# Nanobody designs against a TPRKB-like KEOPS subunit

The surface this binder covers is a mixed patch of the target: oily side chains on neighbouring helices, a strand beside them, and connecting loops that bring in several acidic residues. The target is the EKC/KEOPS complex subunit TPRKB-like, from Ditrysia, and the sequence shown may be one domain of it. The binder is a nanobody. The structures here are modelled, and every stated effect on binding is likewise a calculation, not a laboratory result.

Target sequence: MVSTTQPKYQIIELDPDTNTKLKLYLFKNVQNVEMIRDNIIHGVWKCTGIKPGLIIDPFQVAVAANKAVLDEKRDAMVTRSVYTEILYNLSATKNISQSLLKFGIHKDMHILFCFLVTEDQDTSSEIIPKIEGEMCSMKDLSKFTSFEETKHVYKLNHLKGNERLLDLIVSKMATKAFVTH

Starting binder sequence: QVQLQESGGGLVMTGGSLRLSCAVSGRTSDIKQFAWFRQAPGKEREFVSGMVNDLTPKYSADSVKDRFTISRDKTKNTVYLQMNSLKPEDTAVYYCAASSTLVSMLDPPRKEFGYWGQGTQVTVSS

Co-folded model of the target and the binder:
Amino acid sequence: MVSTTQPKYQIIELDPDTNTKLKLYLFKNVQNVEMIRDNIIHGVWKCTGIKPGLIIDPFQVAVAANKAVLDEKRDAMVTRSVYTEILYNLSATKNISQSLLKFGIHKDMHILFCFLVTEDQDTSSEIIPKIEGEMCSMKDLSKFTSFEETKHVYKLNHLKGNERLLDLIVSKMATKAFVTH
Amino acid sequence: QVQLQESGGGLVMTGGSLRLSCAVSGRTSDIKQFAWFRQAPGKEREFVSGMVNDLTPKYSADSVKDRFTISRDKTKNTVYLQMNSLKPEDTAVYYCAASSTLVSMLDPPRKEFGYWGQGTQVTVSS
């Protein structure tokens, strides 16, 4: 292995109209989940904590975050904060409480952290050092993914393999918005 | 059906900038993702930068992060790679690629891209 500095987080540029970047960190064996969850729920920490077992690729989070930031700008969010909106957008259902419970952390030992970074603000430098766990490369994401559980959550458990699974998941996320109320 | 043609390669000094273009023709409505790959002498073709069609998220390989930017001009049917702060290790043949399916953002495999250009040489000198 070549000795180089490799970032343990991933940066994804969202829609240019948002002037926002998505910053992702993956942690395993987290010991202080209750404190982390409390800070997120009470709005002290401006980030999203996601169950990595339900994420097969960063693209799921990028689609969810992009929509959340666009809807925040357009005053069209369904939830009260852009960070809960990301969890809602990951879900294929319109049930807010079930979406937050399914994708958000509770007592999870492994956490995918999601930060929204702007030109003047990146809170990850303050928050990440307070996580009591092992930081992983985002390239390790598949080691935490439960393909069986993920297929179940997206109502795809009848599929035999994983071919085009990302395509199908993103389609279910995107078409949720066309269900009328 | 979809054809890709790169241009804009050439010789540039270290620290310089270059803008690659990829002309896209044919039936583009089914294309979901564009990417740039590169292949240096003696190395395997590697992912550089990608974007999903219609103003969706962009991402780049760690080696070019913050220096290279992919973009698209729909009116000209052209995909670009803006390359800034060029280094000698960026010397390679650069390829434009497209896919009709979504491809993973984690180390996108070249086999997932069904359409390829012929490549354009970029040489960065000291």
């Amino acid at each position: 292995m070549v000795s180089t500095t490799q970032p343990k987080y991933q940066i994804i540029e969202l829609d240019p109209d948002t002037n926002t970047k998505l910053k992702l960190y993956l942690f395993k064996n987290v010991q202080n989940v209750e404190m982390i969850r409390d800070n997120i729920i009470h709005g002290v920490w401006k980030c999203t904590g996601i169950k990595p077992g339900l994420i097969i690729d960063p693209f799921q989070v990028a689609v969810a975050a992009n929509k959340a930031v666009l809807d925040e700008k357009r005053d069209a969010m369904v939830t009260r904060s852009v960070y809960t909106e990301i969890l809602y957008n990951l879900s294929a259902t319109k049930n807010i409480s079930q979406s937050l419970l399914k994708f958000g952390i509770h007592k999870d030992m492994h956490i995918l952290f999601c930060f929204l970074v702007t030109e003047d603000q990146d809170t990850s430098s303050e928050i990440i050092p307070k996580i009591e766990g092992e930081m992983c490369s985002m390239k390790d994401l598949s080691k935490f993914t439960s393909f069986e559980e993920t297929k179940h959550v997206y109502k795809l458990n009848h599929l035999k393999g994983n071919e085009r699974l990302l395509d199908l998941i993103v389609s279910k996320m995107a078409t949720k918005a066309f269900v009328t109320h | 059906q979809v054809q890709l043609q790169e241009s804009g390669g050439g010789l540039v000094m270290t620290g310089g900038s270059l803008r690659l273009s990829c002309a896209v023709s044919g039936r583009t409505s089914d294309i979901k993702q564009f990417a740039w790959f590169r292949q240096a002498p003696g190395k395997e073709r590697e992912f550089v930068s990608g974007m999903v069609n219609d103003l969706t998220p962009k991402y780049s390989a760690d080696s070019v992060k913050d220096r290279f930017t992919i973009s698209r001009d729909k009116t000209k049917n052209t995909v670009y790679l803006q390359m800034n702060s060029l280094k000698p290790e960026d010397t390679a043949v650069y390829y434009c690629a497209a896919s009709s399916t979504l491809v993973s953002m984690l180390d996108p495999p070249r086999k997932e891209f069904g359409y390829w250009g012929q490549g354009t040489q970029v040489t960065v000198s000291s």

Residues are numbered sequentially along each chain shown, not by an antibody scheme. At the centre of the target patch, Phe59 and Ala62 lie on a helix, with Pro58 beside them. Strand residues Ile12 and Glu13 border it, and Met138, Leu141 and Asp167 lie further out. In the starting binder, the second binding loop (CDR2) places Val52 and Pro57 against Phe59, while the third (CDR3) places Leu102, Met105 and Leu106 across the oily ground. Lys32, in the first loop, forms a salt bridge with Asp167.

## Methionine 105 to leucine

Methionine 105 to leucine in the binder, when compared with the parent sequence, produces looser predicted binding. Met105 sits in CDR3, packed against target Ile12, Pro58 and Phe59, and its backbone hydrogen-bonds to Asp57. The leucine variant has no reliably modelled placement, so the contacts can't explain the loss. The parent sequence keeps its methionine.

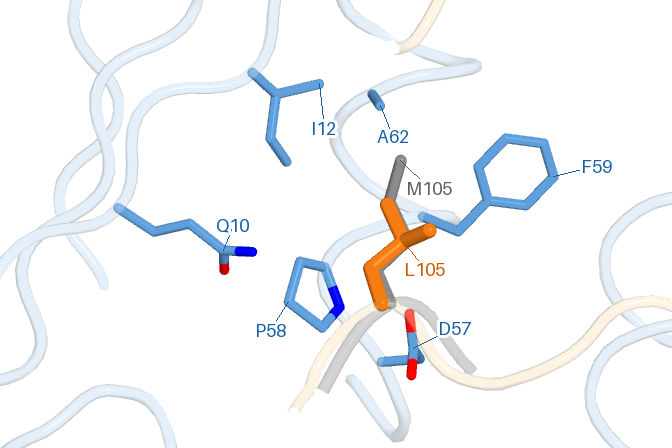
Close-up of methionine 105 to leucine, old side chain gray and new one orange, with target residues Gln10, Ile12, Asp57, Pro58, Phe59 and Ala62 in blue. Here and below, any dashes link polar atoms that lie close in one sampled model; the description keeps to bonds found in a majority of the models.

## Valine 52 to histidine, serine 104 to alanine

Variant valine 52 to histidine plus serine 104 to alanine on the binder; predicted affinity roughly matched to the parent sequence. Val52 in CDR2 rests on target Phe59, and histidine does too. Ser104 in CDR3 hydrogen-bonds to Asp57; alanine, with no hydroxyl, keeps only slight contact with Asp57 and Leu166. Leu55 newly reaches Phe59, which may offset that loss. Because the edits come together, one could mask the other. Neither is carried forward.

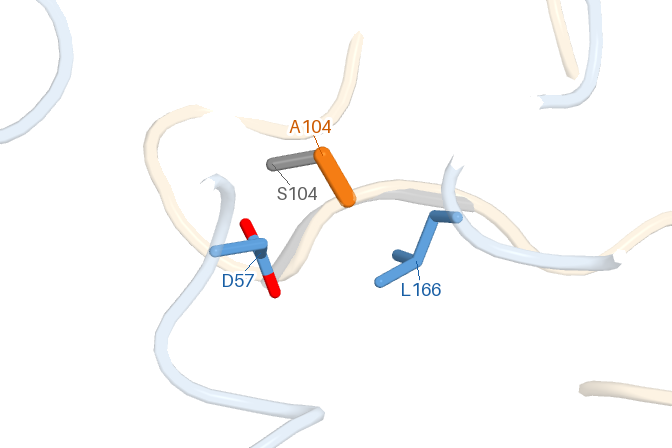
Close-up of serine 104 to alanine, with target residues Asp57 and Leu166.

## Lysine 58 to arginine

In the presence of lysine 58 to arginine, predicted binding to the target appears enhanced. Lys58 in CDR2 meets target Glu13 only through a backbone-to-backbone hydrogen bond. Arginine keeps that bond and adds a salt bridge to Glu13, packing on Glu13 and Pro16, and a side-chain hydrogen bond to the backbone of Leu14. The likely gain is a positive charge that now engages the acidic residue. Arg58 joins the parent sequence.

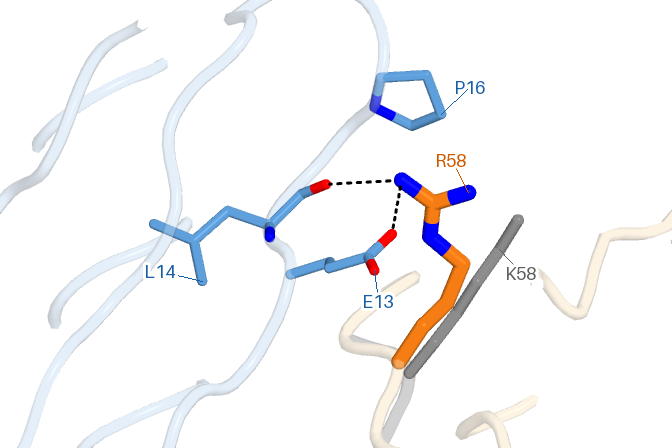
Close-up of lysine 58 to arginine, with target residues Glu13, Leu14 and Pro16.

## Arginine 58 to tyrosine

Next to the parent sequence, the arginine 58 to tyrosine variant is predicted to bind the target far worse. Arg58 holds Glu13 by charge and also touches Leu14 and Pro16. Tyrosine is large but carries no positive charge, so it can't replace the salt bridge, a probable part of the loss. The variant's own placement is too uncertain to read. Arg58 stays.

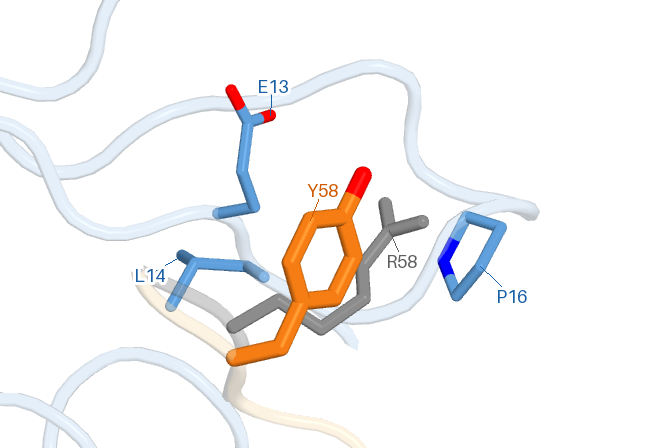
Close-up of arginine 58 to tyrosine, with target residues Glu13, Leu14 and Pro16.

## Arginine 58 to glutamate

Mutation: arginine 58 to glutamate | predicted binding call: strongly weakened relative to the parent sequence. The edit reverses the charge facing target Glu13. Two negative side chains would be expected to repel where arginine and glutamate attract, though the model doesn't settle on a dependable arrangement that would show it. Arg58 stays again.

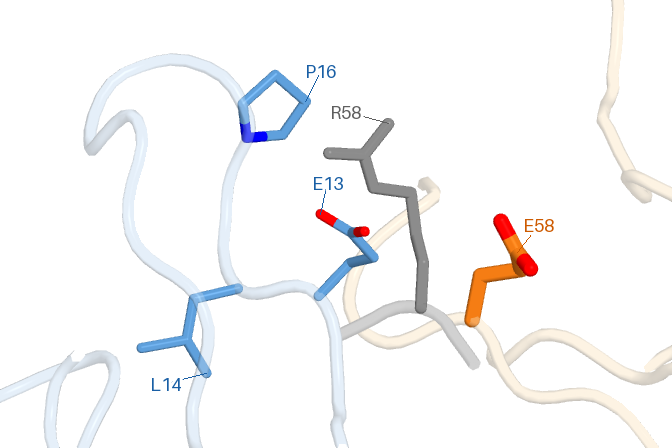
Close-up of arginine 58 to glutamate, with target residues Glu13, Leu14 and Pro16.

## Methionine 105 to leucine, beside arginine 58

Methionine 105 to leucine in the binder, now tested with Arg58 present, produces looser predicted binding than the parent sequence. This time the contacts are legible. Leu105 still packs on target Ile12 and Phe59 and keeps the backbone hydrogen bond to Asp57, adding another to Gln10, but it gives up Pro58. Elsewhere, Leu102 loses Leu166. Leucine is oily too, so the lost packing, rather than polarity, is the likelier problem. Met105 stays.

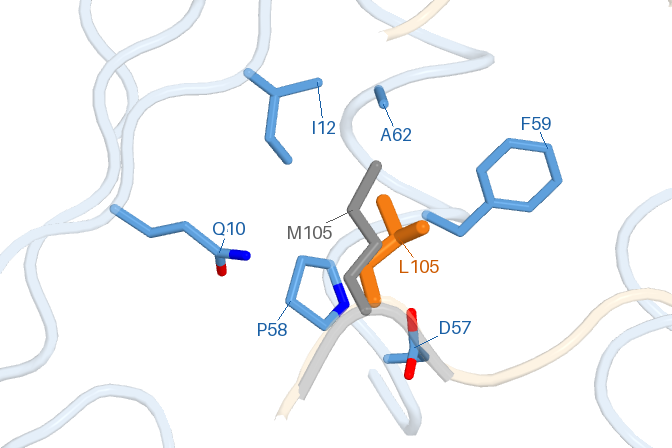
Close-up of methionine 105 to leucine, with target residues Gln10, Ile12, Asp57, Pro58, Phe59 and Ala62.

## Arginine 58 to phenylalanine, leucine 106 to glutamine

Variant arginine 58 to phenylalanine plus leucine 106 to glutamine on the binder; predicted affinity greatly decreased relative to the parent sequence. The first edit removes the charge that pairs with target Glu13. The second puts a polar side chain where Leu106, in CDR3, packs on Pro58, Met138 and Leu141. Either could hurt, but the design can't divide the blame, and neither new residue is placed with confidence. Both edits are dropped.

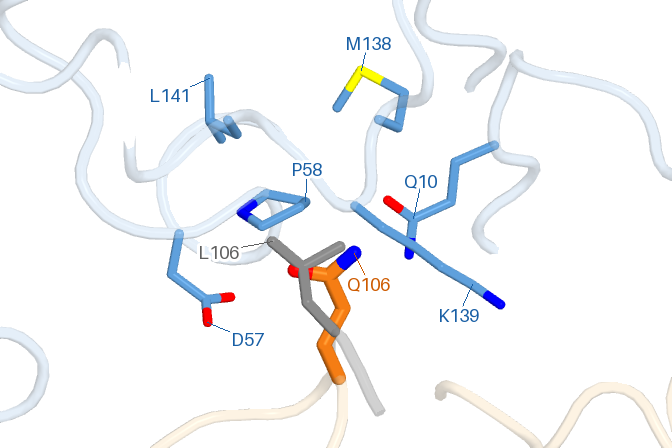
Close-up of leucine 106 to glutamine, with target residues Gln10, Asp57, Pro58, Met138, Lys139 and Leu141.

## Methionine 105 to aspartate

In the presence of methionine 105 to aspartate, predicted binding to the target appears severely diminished. The edit swaps an oily side chain for a charged one in the pocket of Ile12, Pro58 and Phe59, with acidic Asp57 nearby. A negative charge probably suits neither neighbour. The modelled position is unreliable, so this rests on chemistry alone. Met105 stays.

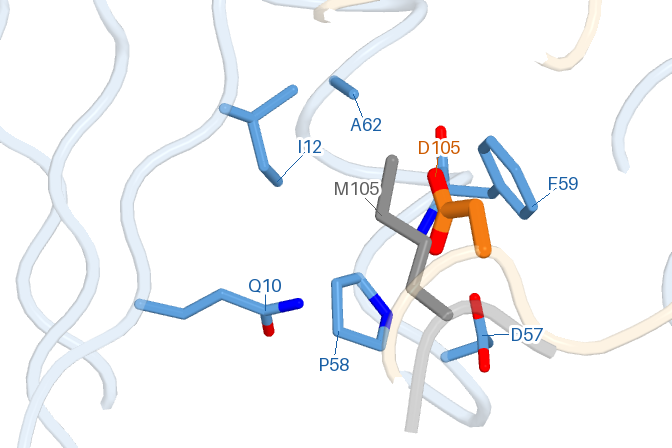
Close-up of methionine 105 to aspartate, the variant laid onto the earlier design's pose, with target residues Gln10, Ile12, Asp57, Pro58, Phe59 and Ala62.

## Threonine 56 to leucine, tyrosine 59 to phenylalanine

Next to the parent sequence, the variant with threonine 56 to leucine and tyrosine 59 to phenylalanine is predicted to bind the target far worse. Both residues sit in CDR2 and do little in the parent: Thr56 grazes target Glu13, Leu14, Asp15 and Asn66, and Tyr59 grazes Ile11. Such light contacts don't account for so large a drop, and the variant's interface is poorly resolved. The parent sequence is unchanged.

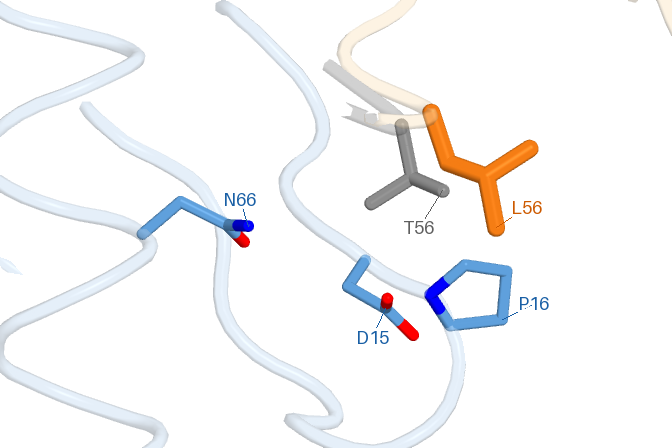
Close-up of threonine 56 to leucine, with target residues Asp15, Pro16 and Asn66.

## Proline 57 to isoleucine

Mutation: proline 57 to isoleucine | predicted binding call: greatly improved relative to the parent sequence. With Arg58 in place, Pro57 in CDR2 packs only on target Ala62. Isoleucine keeps Ala62 and extends to Val63 and Asn66. The likely benefit is a larger oily side chain covering more of this helix. Ile57 is carried forward.

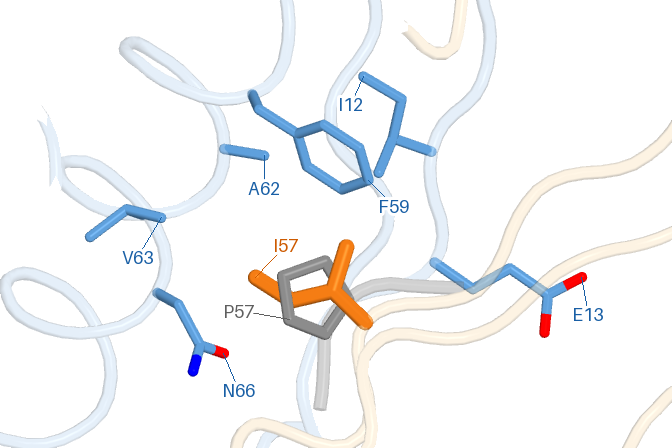
Close-up of proline 57 to isoleucine, with target residues Ile12, Glu13, Phe59, Ala62, Val63 and Asn66.

## Threonine 56 to serine, leucine 106 to tryptophan

Threonine 56 to serine together with leucine 106 to tryptophan in the binder, when compared with the parent sequence, produces far looser predicted binding. Ser56 keeps Thr56's packing on target Pro16 and adds Asp15. Trp106 keeps Pro58 and Met138 but trades Leu141 for Lys139. Leu102 gains Phe59, while Gln33 loses Phe59 and Asp62 loses Pro7. Tryptophan's bulk may disturb the fit, but the paired edits leave that open. Neither is kept.

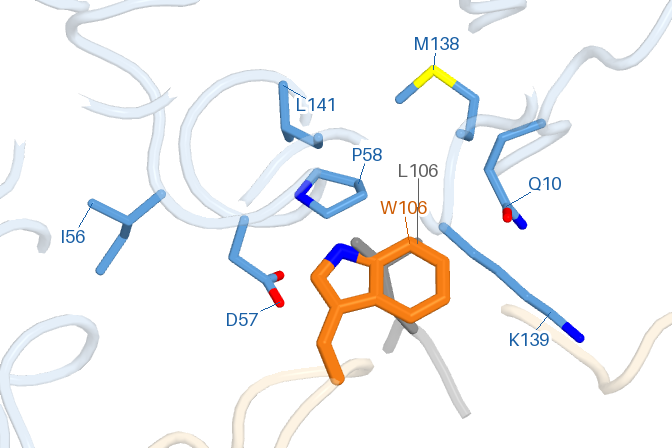
Close-up of leucine 106 to tryptophan, with target residues Gln10, Ile56, Asp57, Pro58, Met138, Lys139 and Leu141.

## Threonine 56 to tyrosine, serine 104 to threonine

Variant threonine 56 to tyrosine plus serine 104 to threonine on the binder; predicted affinity increased relative to the parent sequence. Tyr56 still packs on target Pro16, now with a larger aromatic side chain, and Thr104 preserves the hydrogen bond to Asp57. Nearby, Asp107 gains packing and a salt bridge with Lys139, though Asp62 loses Pro7. The new charge pair may help, but the gain can't be assigned to either edit. Both enter the parent sequence.

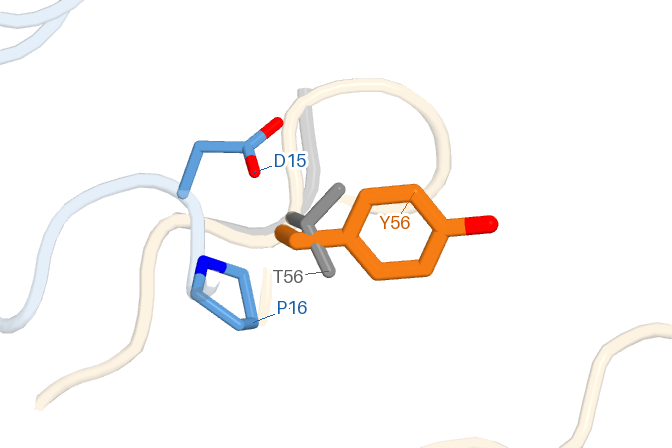
Close-up of threonine 56 to tyrosine, with target residues Asp15 and Pro16.

## Leucine 106 to alanine

In the presence of leucine 106 to alanine, predicted binding to the target appears diminished. Leu106 packs on target Pro58, Met138 and Leu141; alanine drops all three and gains only a backbone hydrogen bond to Asp57. Asp107 also loses Lys139. Alanine is probably too small to fill the oily site. Leu106 stays.

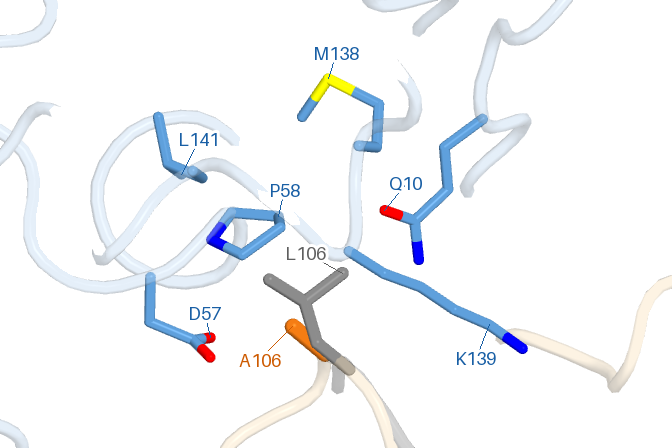
Close-up of leucine 106 to alanine, with target residues Gln10, Asp57, Pro58, Met138, Lys139 and Leu141.

## Tyrosine 56 to lysine, isoleucine 57 to tryptophan

Next to the parent sequence, the variant with tyrosine 56 to lysine and isoleucine 57 to tryptophan is predicted to bind the target worse. Lys56 still packs on target Pro16. Trp57 keeps Ala62, Val63 and Asn66, adds Leu14 and Phe59, and hydrogen-bonds to Asn66; Met105 also gains a backbone hydrogen bond to Gln10. Yet Lys32 loses its salt bridge with Asp167, and Arg58 loses Pro16 and the Leu14 backbone. Local gains may cost more elsewhere, though the two edits can't be separated. Both are set aside.

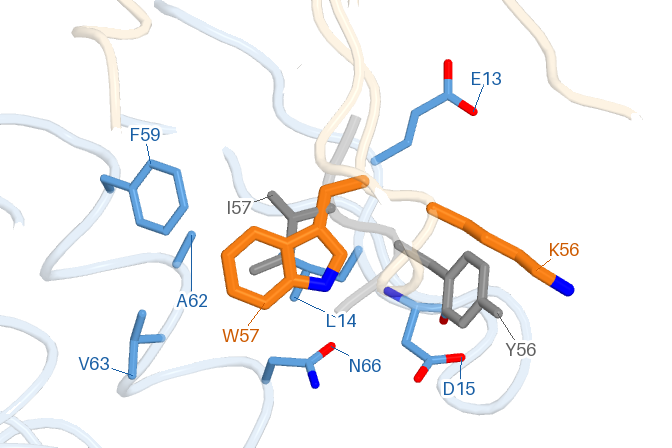
Close-up of isoleucine 57 to tryptophan and tyrosine 56 to lysine, with target residues Glu13, Leu14, Asp15, Phe59, Ala62, Val63 and Asn66.

## Tyrosine 59 to leucine, leucine 106 to valine

Mutation: tyrosine 59 to leucine with leucine 106 to valine | predicted binding call: weakened relative to the parent sequence. Leu59 makes only faint contact with target Gln10 and Ile11, much as Tyr59 does with Ile11. Val106 keeps Pro58 and Met138 but exchanges Leu141 for Lys139. The smaller side chain may fill the oily site less well, but the share due to each edit is unknown. Neither is adopted.

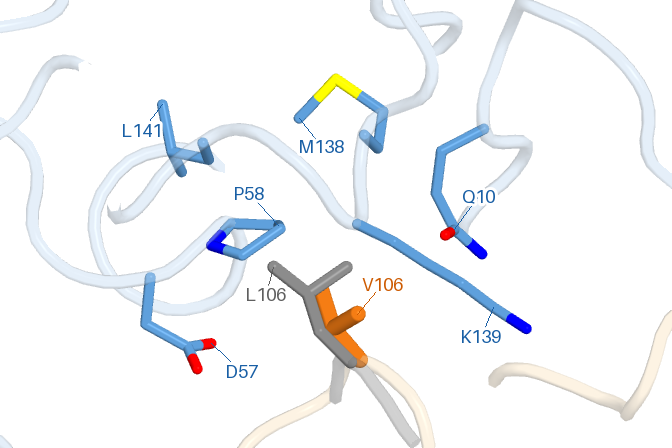
Close-up of leucine 106 to valine, with target residues Gln10, Asp57, Pro58, Met138, Lys139 and Leu141.

## Aspartate 107 to glutamate

Aspartate 107 to glutamate in the binder, when compared with the parent sequence, produces roughly equivalent predicted binding. Asp107, in CDR3, packs on target Lys139 and forms a salt bridge with it, and glutamate does both. The shared negative charge plausibly explains the tie. Asp107 remains.

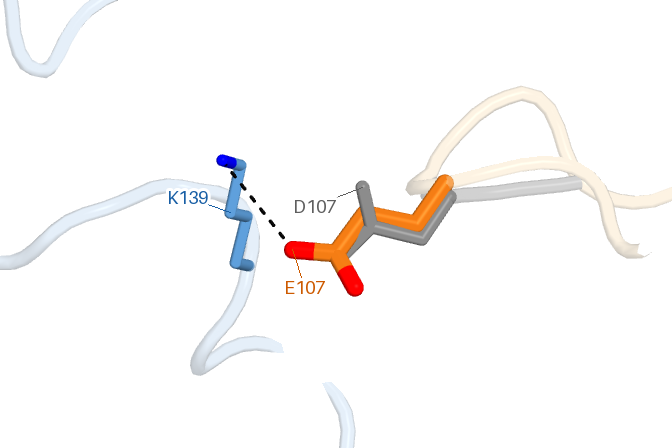
Close-up of aspartate 107 to glutamate, with target residue Lys139.

## Leucine 55 to threonine

Variant leucine 55 to threonine on the binder; predicted affinity about matched to the parent sequence. Leu55, in CDR2, only skims target Asp15, Val63 and Asn66. Threonine gives up Val63 and keeps the other two light contacts, while Tyr56 picks up packing on Asp15. With so little resting on this side chain, a small effect is unsurprising. Leu55 remains.

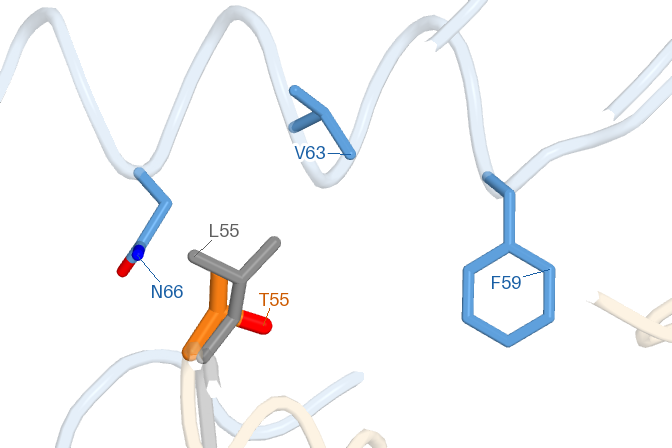
Close-up of leucine 55 to threonine, with target residues Phe59, Val63 and Asn66.

## The best design

The best design carries four changes from the start: threonine 56 to tyrosine, proline 57 to isoleucine, lysine 58 to arginine and serine 104 to threonine. It is predicted to bind far better than the starting binder, with a confidently modelled interface.

Final binder sequence: QVQLQESGGGLVMTGGSLRLSCAVSGRTSDIKQFAWFRQAPGKEREFVSGMVNDLYIRYSADSVKDRFTISRDKTKNTVYLQMNSLKPEDTAVYYCAASSTLVTMLDPPRKEFGYWGQGTQVTVSS

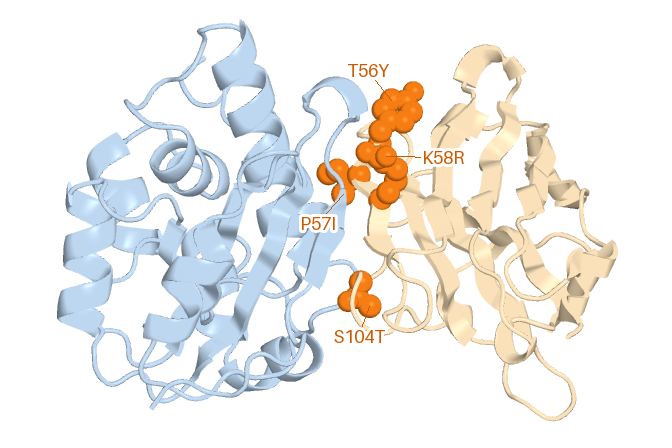
The whole final complex, target pale blue and binder pale orange, with the side chains that differ from the start shown as orange spheres.

## What this target wants from a binder

The predictions favor a positive charge at binder position 58, facing target Glu13. Arginine is preferred to lysine, while tyrosine and glutamate each do badly alone; phenylalanine also fails, though in a paired design. Beside it, position 57 favors isoleucine over proline, covering Ala62, Val63 and Asn66. Tryptophan there comes out worse only alongside another edit, so the warning against it is tentative.

In CDR3, position 105 favors methionine against Ile12, Pro58 and Phe59. Leucine falls short twice, and aspartate is the side chain to avoid. Position 106 favors leucine over Pro58, Met138 and Leu141: alanine alone is worse, while valine, tryptophan and glutamine fail only in company. Position 107 wants a negative charge for Lys139, and aspartate and glutamate serve about equally.

Other positions are less settled. Tyrosine 56 and threonine 104 are favored as a pair, without showing which matters. The hydrogen bond from position 104 to Asp57 may be dispensable, since alanine is tolerated alongside histidine 52. Position 55 accepts leucine or threonine. Lys32 with Asp167, and Leu102 with Leu166, Asp167 and Val170, look like useful anchors in the model, but no edit tests them directly.